# Antibody replacements against a putative quinol monooxygenase

Target, a putative quinol monooxygenase from Rhodobacterales: MADPTVRIEGRLICRDRAQADRIAEFLVEHVRLTRAESACLSFEVTRDPADALVFVVSETFVDAAGFAAHKARMVGTVWAEISEGATRDYVVTGLAPADG

Starting antibody Fv: VH: QVQLVQSGAEVKKPGSSVKVSCKASGGIFRFDTISWVRQAPGQGLEWMGRILPIIDSANYAQKFQGRVTITADKSTSTAYMELSSLRSEDTAVYYCAREDEEEDYYIRGLTYWGQGTLVTVSS VL: DIQMTQSPSSVSASVGDRVTITCRASQGIDDFLAWYQQTPGKAPKLLIYAASNLRSGVPSRFSGSGSGTDFTLTISSLQPEDFATYYCQQFYKRIYTFGPGTKVDIK

Backbone model:
């Protein structure tokens, strides 16, 4: 039996300190809302103590459909707006290549 | 509980400006998008613009671009809408409305509405 | 800005009737659509969000469906208190748009 779990590990790299500070302000709400998704198994985002522009990201979703639903839900949210322009340096595992 | 309380009715002359306030209580003001929506007598709802206070980001409907300014004061949990170069067609009830997230789920819609502010533009 | 249309512009119906209101967007908006009820002299009230989700406290006779460009609000059995104007609204991006409204009159 194959493990359907989708895992995301990486770094969210902010454009500047103002963006990082705004992300840090909202982060508690973003984590709470993401963890409330039924497909979310784990969701951790912490500011890198060595680099104030970087957040370390670790996420797990039950399957590809759950991860796709999470991405779709993000469109137009406060999170999407405040994180616009940040670089996502992520490695995603457990996802079919065509689905990305 | 979330409430939005707007400033009182105003009578204005053509060519002047009006600034309507919307004081929010309950929730976390800086995380909530505040929209301004107007309704002329006997007409439908017309969305004017919005602001997201945490990043002080405002967007406006094309019709109002250049005449409307929406601002927020996080320290008083108050949003403002200023409409300039008023015309008789701007006579309407002006609402503020809040796109708020519920405690455990994000609701996409204007969940909470102020009581409305009548602005009358007449010579 | 994304244009929204509604049909019909008005309808007269009897208590107990099924009423269907449609809303169309000028481009795809996924399920980023809300429905509002407004009675005269009052602020609008959110009924349905994300095209099909009933807001807490809204009677189950209201339902919504659709995605992309075509959306429907249904009142399964019209009640006297449902006399109102109904608006759809898209919020796909940062510029929102209301439909022109549909007035529901009780015969």
């Amino acid at each position: 039996m194959a493990d359907p779990t989708v895992r995301i590990e990486g770094r969210l790299i902010c454009r500047d300190r103002a963006q990082a500070d705004r992300i840090a302000e909202f982060l508690v709400e973003h984590v709470r809302l993401t963890r409330a998704e039924s497909a979310c198994l784990s969701f951790e985002v912490t500011r890198d103590p060595a680099d104030a522009l970087v957040f370390v990201v670790s996420e797990t979703f039950v399957d590809a459909a759950g991860f796709a639903a999470h991405k779709a839900r993000m469109v137009g949210t406060v999170w999407a707006e405040i994180s616009e322009g940040a670089t996502r340096d992520y490695v995603v595992t457990g996802l079919a290549p065509a689905d990305g | 509980q979330v409430q939005l309380v707007q400033s009182g009715a105003e009578v204005k002359k053509p060519g002047s400006s009006v600034k309507v306030s919307c004081k929010a209580s309950g929730g976390i003001f800086r995380f909530d998008t505040i929209s301004w929506v107007r309704q002329a007598p006997g007409q439908g709802l017309e969305w004017m613009g919005r602001i997201l206070p945490i990043i002080d980001s405002a967007n406006y409907a094309q019709k109002f671009q250049g005449r409307v300014t929406i601002t927020a004061d996080k320290s008083t949990s108050t949003a403002y809408m200023e409409l300039s170069s008023l015309r008789s067609e701007d006579t309407a009830v002006y609402y503020c409305a809040r796109e708020d997230e519920e405690e455990d789920y994000y609701i996409r819609g204007l969940t909470y509405w102020g009581q409305g502010t009548l602005v009358t533009v007449s010579s | 800005d994304i244009q929204m249309t509604q049909s019909p512009s008005s309808v007269s119906a009897s208590v107990g009737d099924r009423v269907t209101i449609t809303c169309r967007a000028s481009q795809g908006i996924d399920d980023f659509l809300a429905w509002y009820q407004q009675t005269p002299g009052k602020a609008p009230k959110l009924l349905i969000y994300a095209a099909s989700n009933l807001r807490s406290g809204v009677p189950s006779r209201f339902s919504g469906s659709g995605s992309g460009t075509d959306f429907t609000l249904t009142i399964s059995s019209l009640q006297p208190e449902d006399f109102a104007t109904y608006y759809c609204q898209q919020f796909y991006k940062r510029i929102y748009t209301f439909g022109p409204g549909t007035k529901v009159d009780i015969k």

The target site includes two helical stretches, Arg22 to Leu33 and Val78 to Ile82, and a loop from Val75 to Thr77. It mixes hydrophobic side chains with acidic Glu25, Glu29, Glu81 and nearby Glu84.

Antibody residues are marked heavy or light, and unmarked residues are the target's. Numbering is sequential along each chain. The incumbent is the best design so far. All structures and outcomes here are computed, not measured in experiments.

## Heavy isoleucine 54 to methionine and heavy isoleucine 55 to valine

In CDR-H2, heavy Ile54 grazes Arg22, Glu25, Phe26 and Ile82, while heavy Ile55 rests against Arg22, Glu81 and Ile82. What follows from lengthening one and shortening the other?

Prediction: The design ranks lower, and the start remains the incumbent. Heavy Met54 settles against Arg22, Phe26 and Ile82, but heavy Val55 only brushes Glu81 and Ile82. Glu81 loses a hydrogen bond from heavy Ser57 and a salt bridge from light Arg94, probably outweighing the new packing.

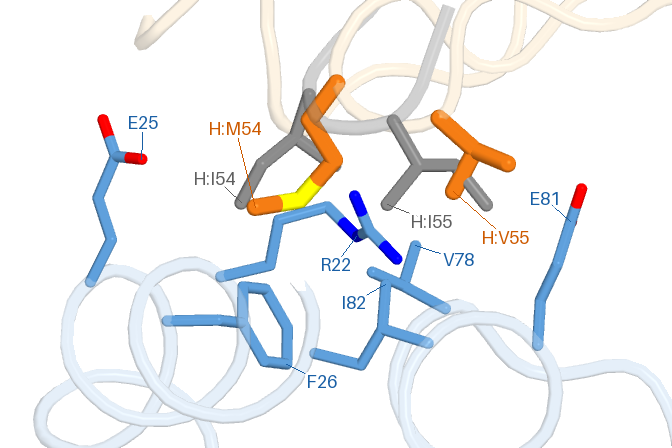
Heavy isoleucine 54 to methionine and isoleucine 55 to valine near Arg22, Phe26, Glu81 and Ile82, with old side chains gray, new ones orange and target residues blue. The close-ups each come from a single predicted structure, whose polar contacts are dashed; the description keeps to bonds found in a majority of the models.

## Heavy isoleucine 107 to proline

Heavy Ile107, in CDR-H3, makes no lasting target contact. Does proline make a difference?

Prediction: This design is predicted to bind better and becomes the incumbent. The pose shifts, and heavy Pro107 lies against Gly76 and Thr77. Heavy Tyr105 gains packing with Phe26 and Glu29 and a backbone-to-backbone hydrogen bond with Val78. Proline's rigidity may favor this arrangement, offsetting contacts lost at Arg22, Thr77 and Glu81.

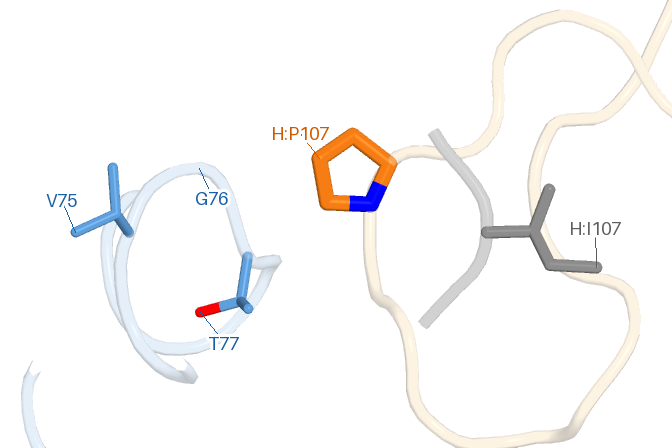
Heavy isoleucine 107 to proline beside Val75, Gly76 and Thr77, with the old binder overlaid on the new pose.

## Heavy leucine 52 to isoleucine and light arginine 94 to glutamate

Heavy Leu52, in CDR-H2, contacts Val78 and Glu81. Light Arg94, in CDR-L3, forms salt bridges with Glu81 and Glu84. How does replacing both fare?

Prediction: It ranks far worse and is dropped. No reliable pose emerges. A glutamate facing two target glutamates would plausibly be repelled, though neither replacement is tested alone.

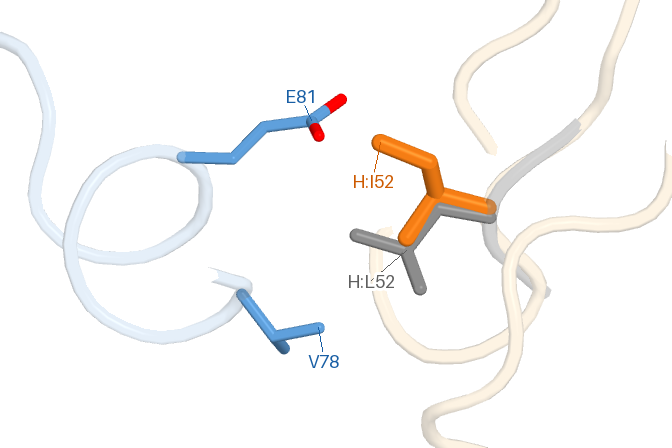
Heavy leucine 52 to isoleucine near Val78 and Glu81, overlaid on the earlier pose.

## Light phenylalanine 32 to glycine

Light Phe32, in CDR-L1, leans on Val75. What happens without its ring?

Prediction: The design ranks about level, so the incumbent stays. Light Gly32 loses touch with the target and heavy Pro107 leaves Thr77, while heavy Ile55 regains Arg22. Either the ring contributes little or these changes cancel.

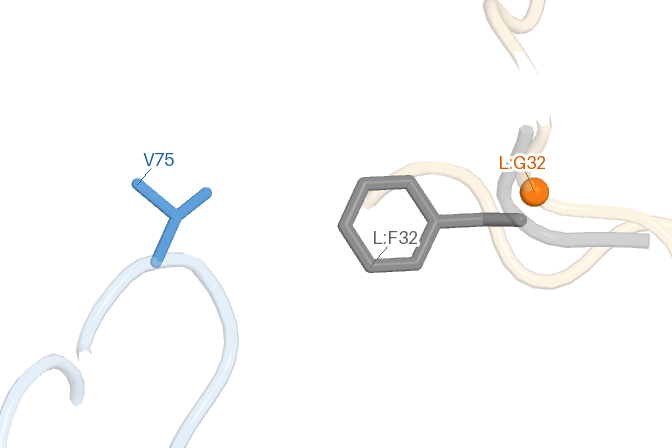
Light phenylalanine 32 to glycine beside Val75.

## Heavy arginine 50 to asparagine

Heavy Arg50, in CDR-H2, forms a salt bridge with Glu81. How does a shorter, neutral side chain compare?

Prediction: A far weaker binder is expected, and arginine stays. The antibody cannot be placed with confidence, but this single replacement suggests that the charge pair anchors the interface.

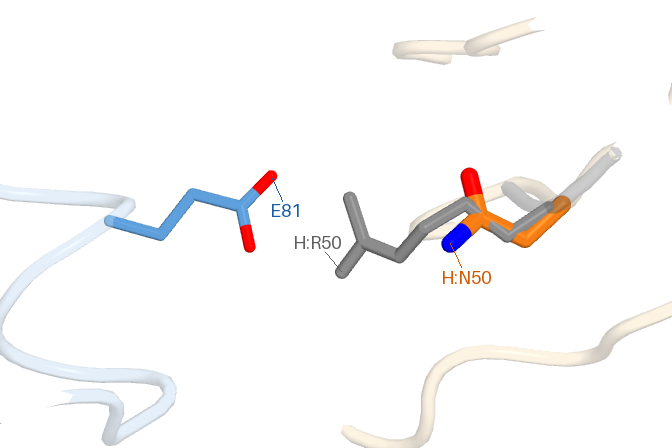
Heavy arginine 50 to asparagine near Glu81, overlaid on the earlier pose.

## Heavy tyrosine 106 to glutamine and light aspartate 31 to asparagine

Heavy Tyr106, in CDR-H3, skims Arg73, Val75 and Thr77, while light Asp31, in CDR-L1, has no stable contact. What do two amides bring?

Prediction: The pair comes out ahead, and both are carried forward. Heavy Gln106 fits against Thr77, perhaps suiting the target loop better than a bulky ring. Light Asn31 remains unengaged, although removing negative charge could help against an acidic site. Their contributions cannot be separated.

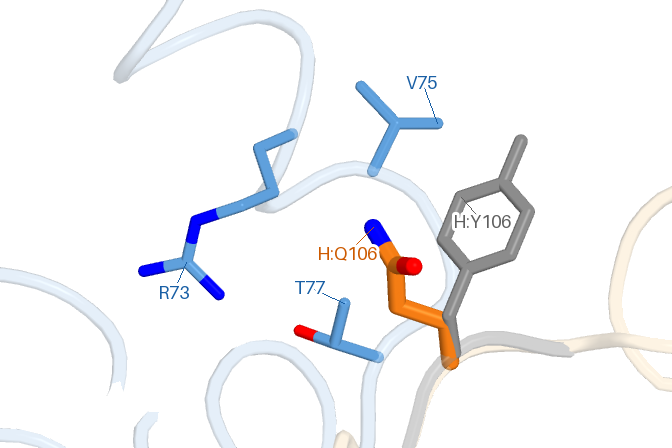
Heavy tyrosine 106 to glutamine with Arg73, Val75 and Thr77.

## Heavy phenylalanine 31 to tyrosine and heavy glutamate 103 to arginine

Heavy Phe31, in CDR-H1, nestles against Glu25, Phe26 and Glu29. The backbone of heavy Glu103, in CDR-H3, hydrogen-bonds to Arg32. What do an added hydroxyl and a reversed charge do?

Prediction: The design ranks far lower and is discarded. Heavy Tyr31 keeps Phe26 and Glu29 and hydrogen-bonds to Glu25's backbone, but heavy Arg103 merely grazes Ala36. Losing the Arg32 bond and heavy Tyr105's contact with Phe26 may explain the fall.

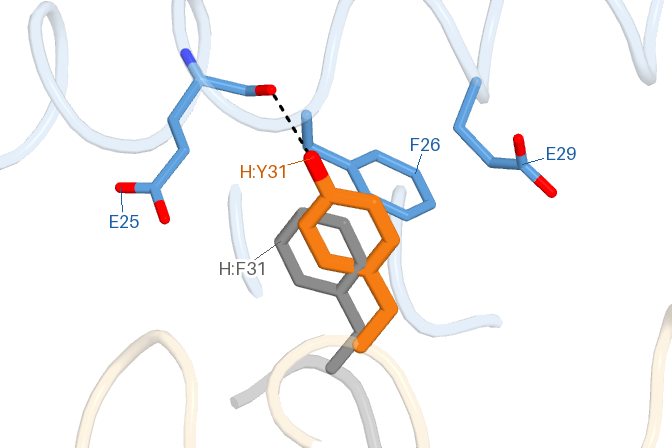
Heavy phenylalanine 31 to tyrosine with Glu25, Phe26 and Glu29.

## Heavy leucine 52 to asparagine and heavy glutamate 103 to aspartate

Heavy Leu52 sits against Val78 and Glu81, and heavy Glu103 has its backbone bond to Arg32. What if the first turns polar and the second shortens?

Prediction: Predicted binding is far worse, with no dependable pose, and the incumbent holds. Asparagine seems a poor partner for hydrophobic Val78, though aspartate may share the blame.

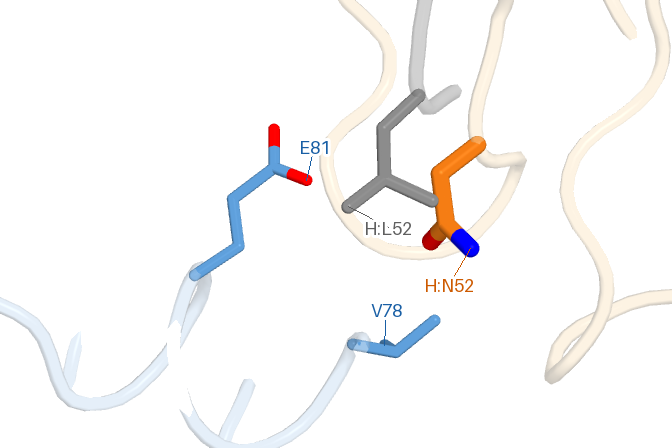
Heavy leucine 52 to asparagine near Val78 and Glu81.

## Light arginine 94 to asparagine

In the incumbent, light Arg94 lies along Glu81 and pairs with Glu84's charge. Where does a neutral amide rank?

Prediction: It falls far behind, so arginine is retained. Light Asn94 holds neither glutamate, the pose shifts, and CDR-H3 loses contacts with Phe26, Glu29 and Arg32. The arginine apparently helps orient the whole antibody.

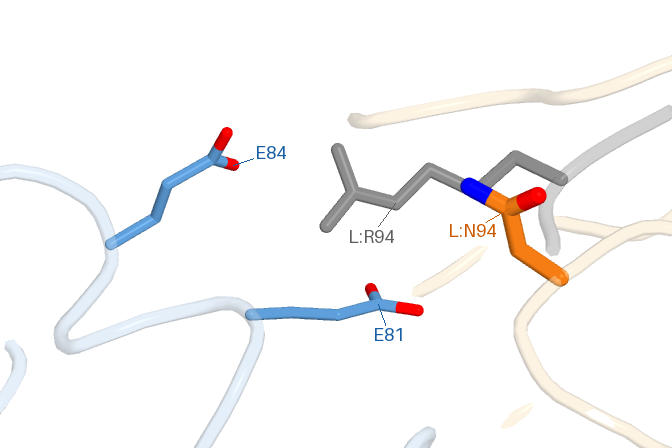
Light arginine 94 to asparagine with Glu81 and Glu84.

## Heavy serine 57 to threonine and heavy aspartate 104 to asparagine

Heavy Ser57, in CDR-H2, now lacks a lasting contact, and heavy Asp104, in CDR-H3, brushes Leu33. Do two conservative replacements register?

Prediction: The design ranks higher and takes over as incumbent. Neither position changes its contacts, and heavy Glu103 approaches the like-charged Glu29, so contacts do not explain the gain. Reduced negative charge on CDR-H3 is one possibility.

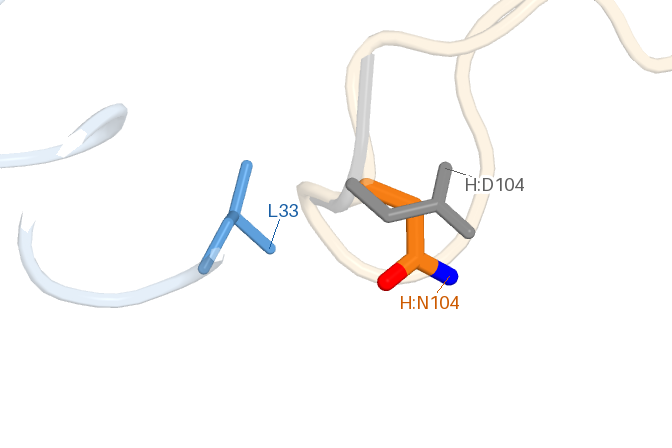
Heavy aspartate 104 to asparagine beside Leu33.

## Light arginine 55 to glutamine

Light Arg55, in CDR-L2, has no regular target partner. Does neutralizing it matter?

Prediction: The result is expected to be a much weaker binder and is set aside. Light Gln55 is equally unengaged, while heavy Pro107 loses Thr77. Arginine may support loop structure or long-range attraction, but direct contacts offer little explanation.

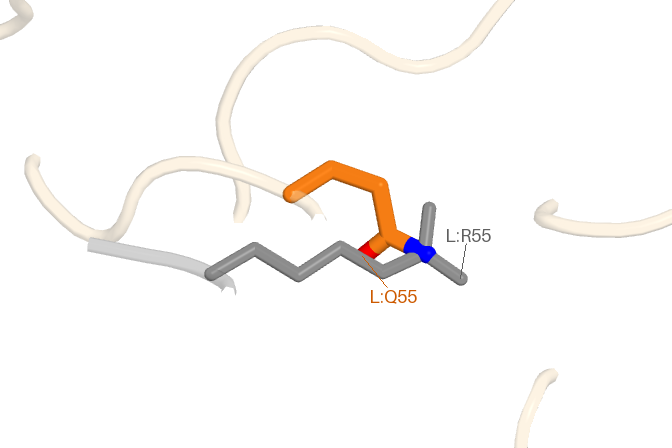
Light arginine 55 to glutamine, with no target residue close enough to draw.

## Heavy glutamate 102 to serine

Heavy Glu102, in CDR-H3, makes no persistent target contact. What does removing this acid do?

Prediction: The design ranks far worse, and glutamate stays. Heavy Ser102 finds no partner, heavy Gln106 gains a hydrogen bond to Arg73's backbone, and heavy Glu103 leaves Glu29. These seemingly favorable changes leave the loss unexplained, and removing negative charge evidently does not always help.

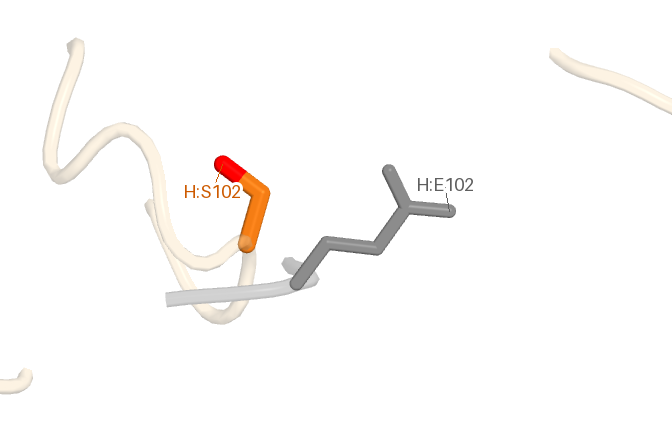
Heavy glutamate 102 to serine, with no target residue within drawing range.

## Heavy aspartate 32 to tyrosine and light arginine 55 to glutamine

Neither heavy Asp32, in CDR-H1, nor light Arg55 steadily engages the target. How does replacing them together turn out?

Prediction: The pair comes out behind and is not kept. In a shifted pose, heavy Tyr32 grazes Glu29 and heavy Tyr105 gains His30 and Leu33, while heavy Arg30 and heavy Ile54 lose packing with Glu25. Light Gln55 alone fares worse still, so tyrosine may partly compensate.

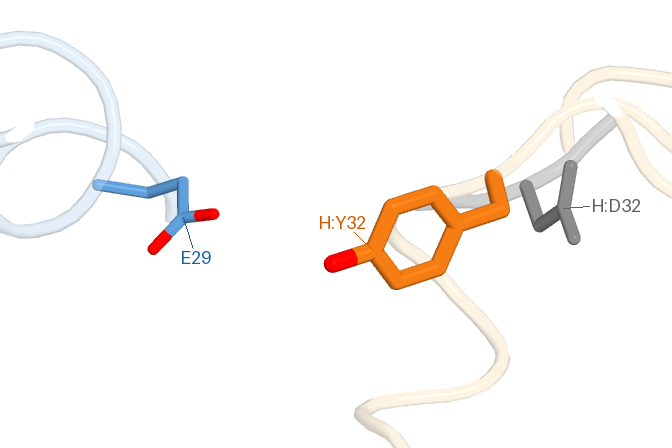
Heavy aspartate 32 to tyrosine near Glu29.

## Heavy threonine 33 to valine and heavy glutamate 102 to serine

Heavy Thr33, in CDR-H1, lacks a stable contact, as does heavy Glu102. What happens when valine accompanies the serine?

Prediction: This design is predicted to bind worse, leaving the incumbent in place. Heavy Val33 skims Val78, and heavy Ser102 skims Arg32 and Leu33. Heavy Tyr105 gains His30 and Leu33, but heavy Glu103 loses its Arg32 bond. The drop is smaller than with serine alone, suggesting that valine softens it.

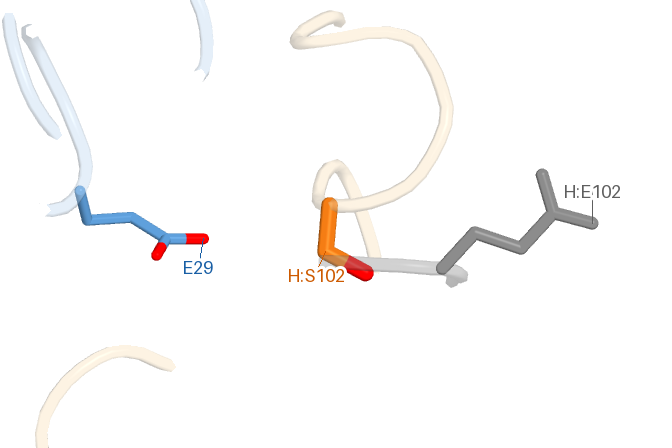
Heavy glutamate 102 to serine near Glu29, with the old binder overlaid on the new pose.

## Heavy isoleucine 28 to valine and heavy arginine 50 to glycine

Heavy Ile28, in CDR-H1, lightly touches Glu29, and heavy Arg50 pairs with Glu81. What comes of trimming both?

Prediction: The design ranks far lower and is dropped. Neither new residue holds a contact. The missing salt bridge is the likelier cause, given the earlier result with heavy Asn50.

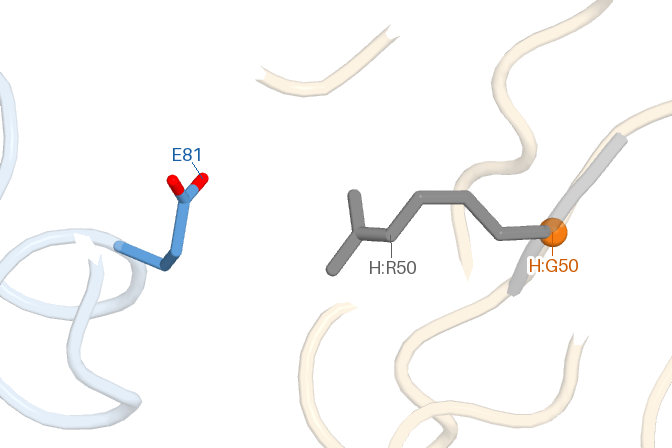
Heavy arginine 50 to glycine beside Glu81.

## Heavy phenylalanine 31 to tryptophan and heavy leucine 52 to phenylalanine

Heavy Phe31 covers Glu25, Phe26 and Glu29, while heavy Leu52 meets Val78 and Glu81. How do larger side chains fare?

Prediction: They come out far behind and are not adopted. No trustworthy pose is found. Crowding at one or both helices is a plausible cause.

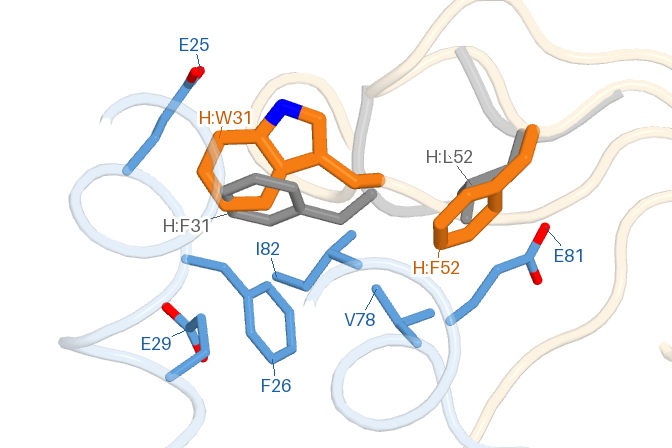
Heavy phenylalanine 31 to tryptophan and leucine 52 to phenylalanine near Glu25, Phe26, Glu29, Val78 and Glu81, overlaid on the earlier pose.

## What this target wants from a binder

The best design combines heavy Thr57, heavy Asn104, heavy Gln106, heavy Pro107 and light Asn31. It ranks far above the start, with a confidently predicted interface.

Final design: VH: QVQLVQSGAEVKKPGSSVKVSCKASGGIFRFDTISWVRQAPGQGLEWMGRILPIIDTANYAQKFQGRVTITADKSTSTAYMELSSLRSEDTAVYYCAREDEEENYQPRGLTYWGQGTLVTVSS VL: DIQMTQSPSSVSASVGDRVTITCRASQGIDNFLAWYQQTPGKAPKLLIYAASNLRSGVPSRFSGSGSGTDFTLTISSLQPEDFATYYCQQFYKRIYTFGPGTKVDIK

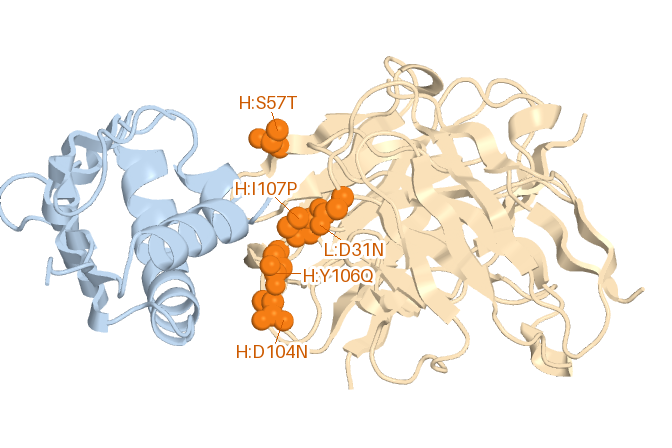
The final complex, with the target pale blue, the binder pale orange and side chains that differ from the start as orange spheres.

The predictions favor long, positive side chains facing the target's glutamates: heavy Arg50 at Glu81, and light Arg94 at Glu81 and Glu84. Heavy Arg30 similarly pairs with Glu25, though it is never replaced.

Against the helices, they favor the existing hydrophobic shapes of heavy Phe31, heavy Leu52, heavy Ile54 and heavy Ile55, on evidence from paired replacements only. In CDR-H3, they favor rigid heavy Pro107 against Gly76 and Thr77, with aromatic heavy Tyr105 spanning Phe26, Glu29 and Val78.

They argue against removing either arginine at Glu81, against extra bulk or polarity at heavy positions 31 and 52, and against treating residues without contacts as expendable: replacing light Arg55 or heavy Glu102 alone carries a large predicted cost.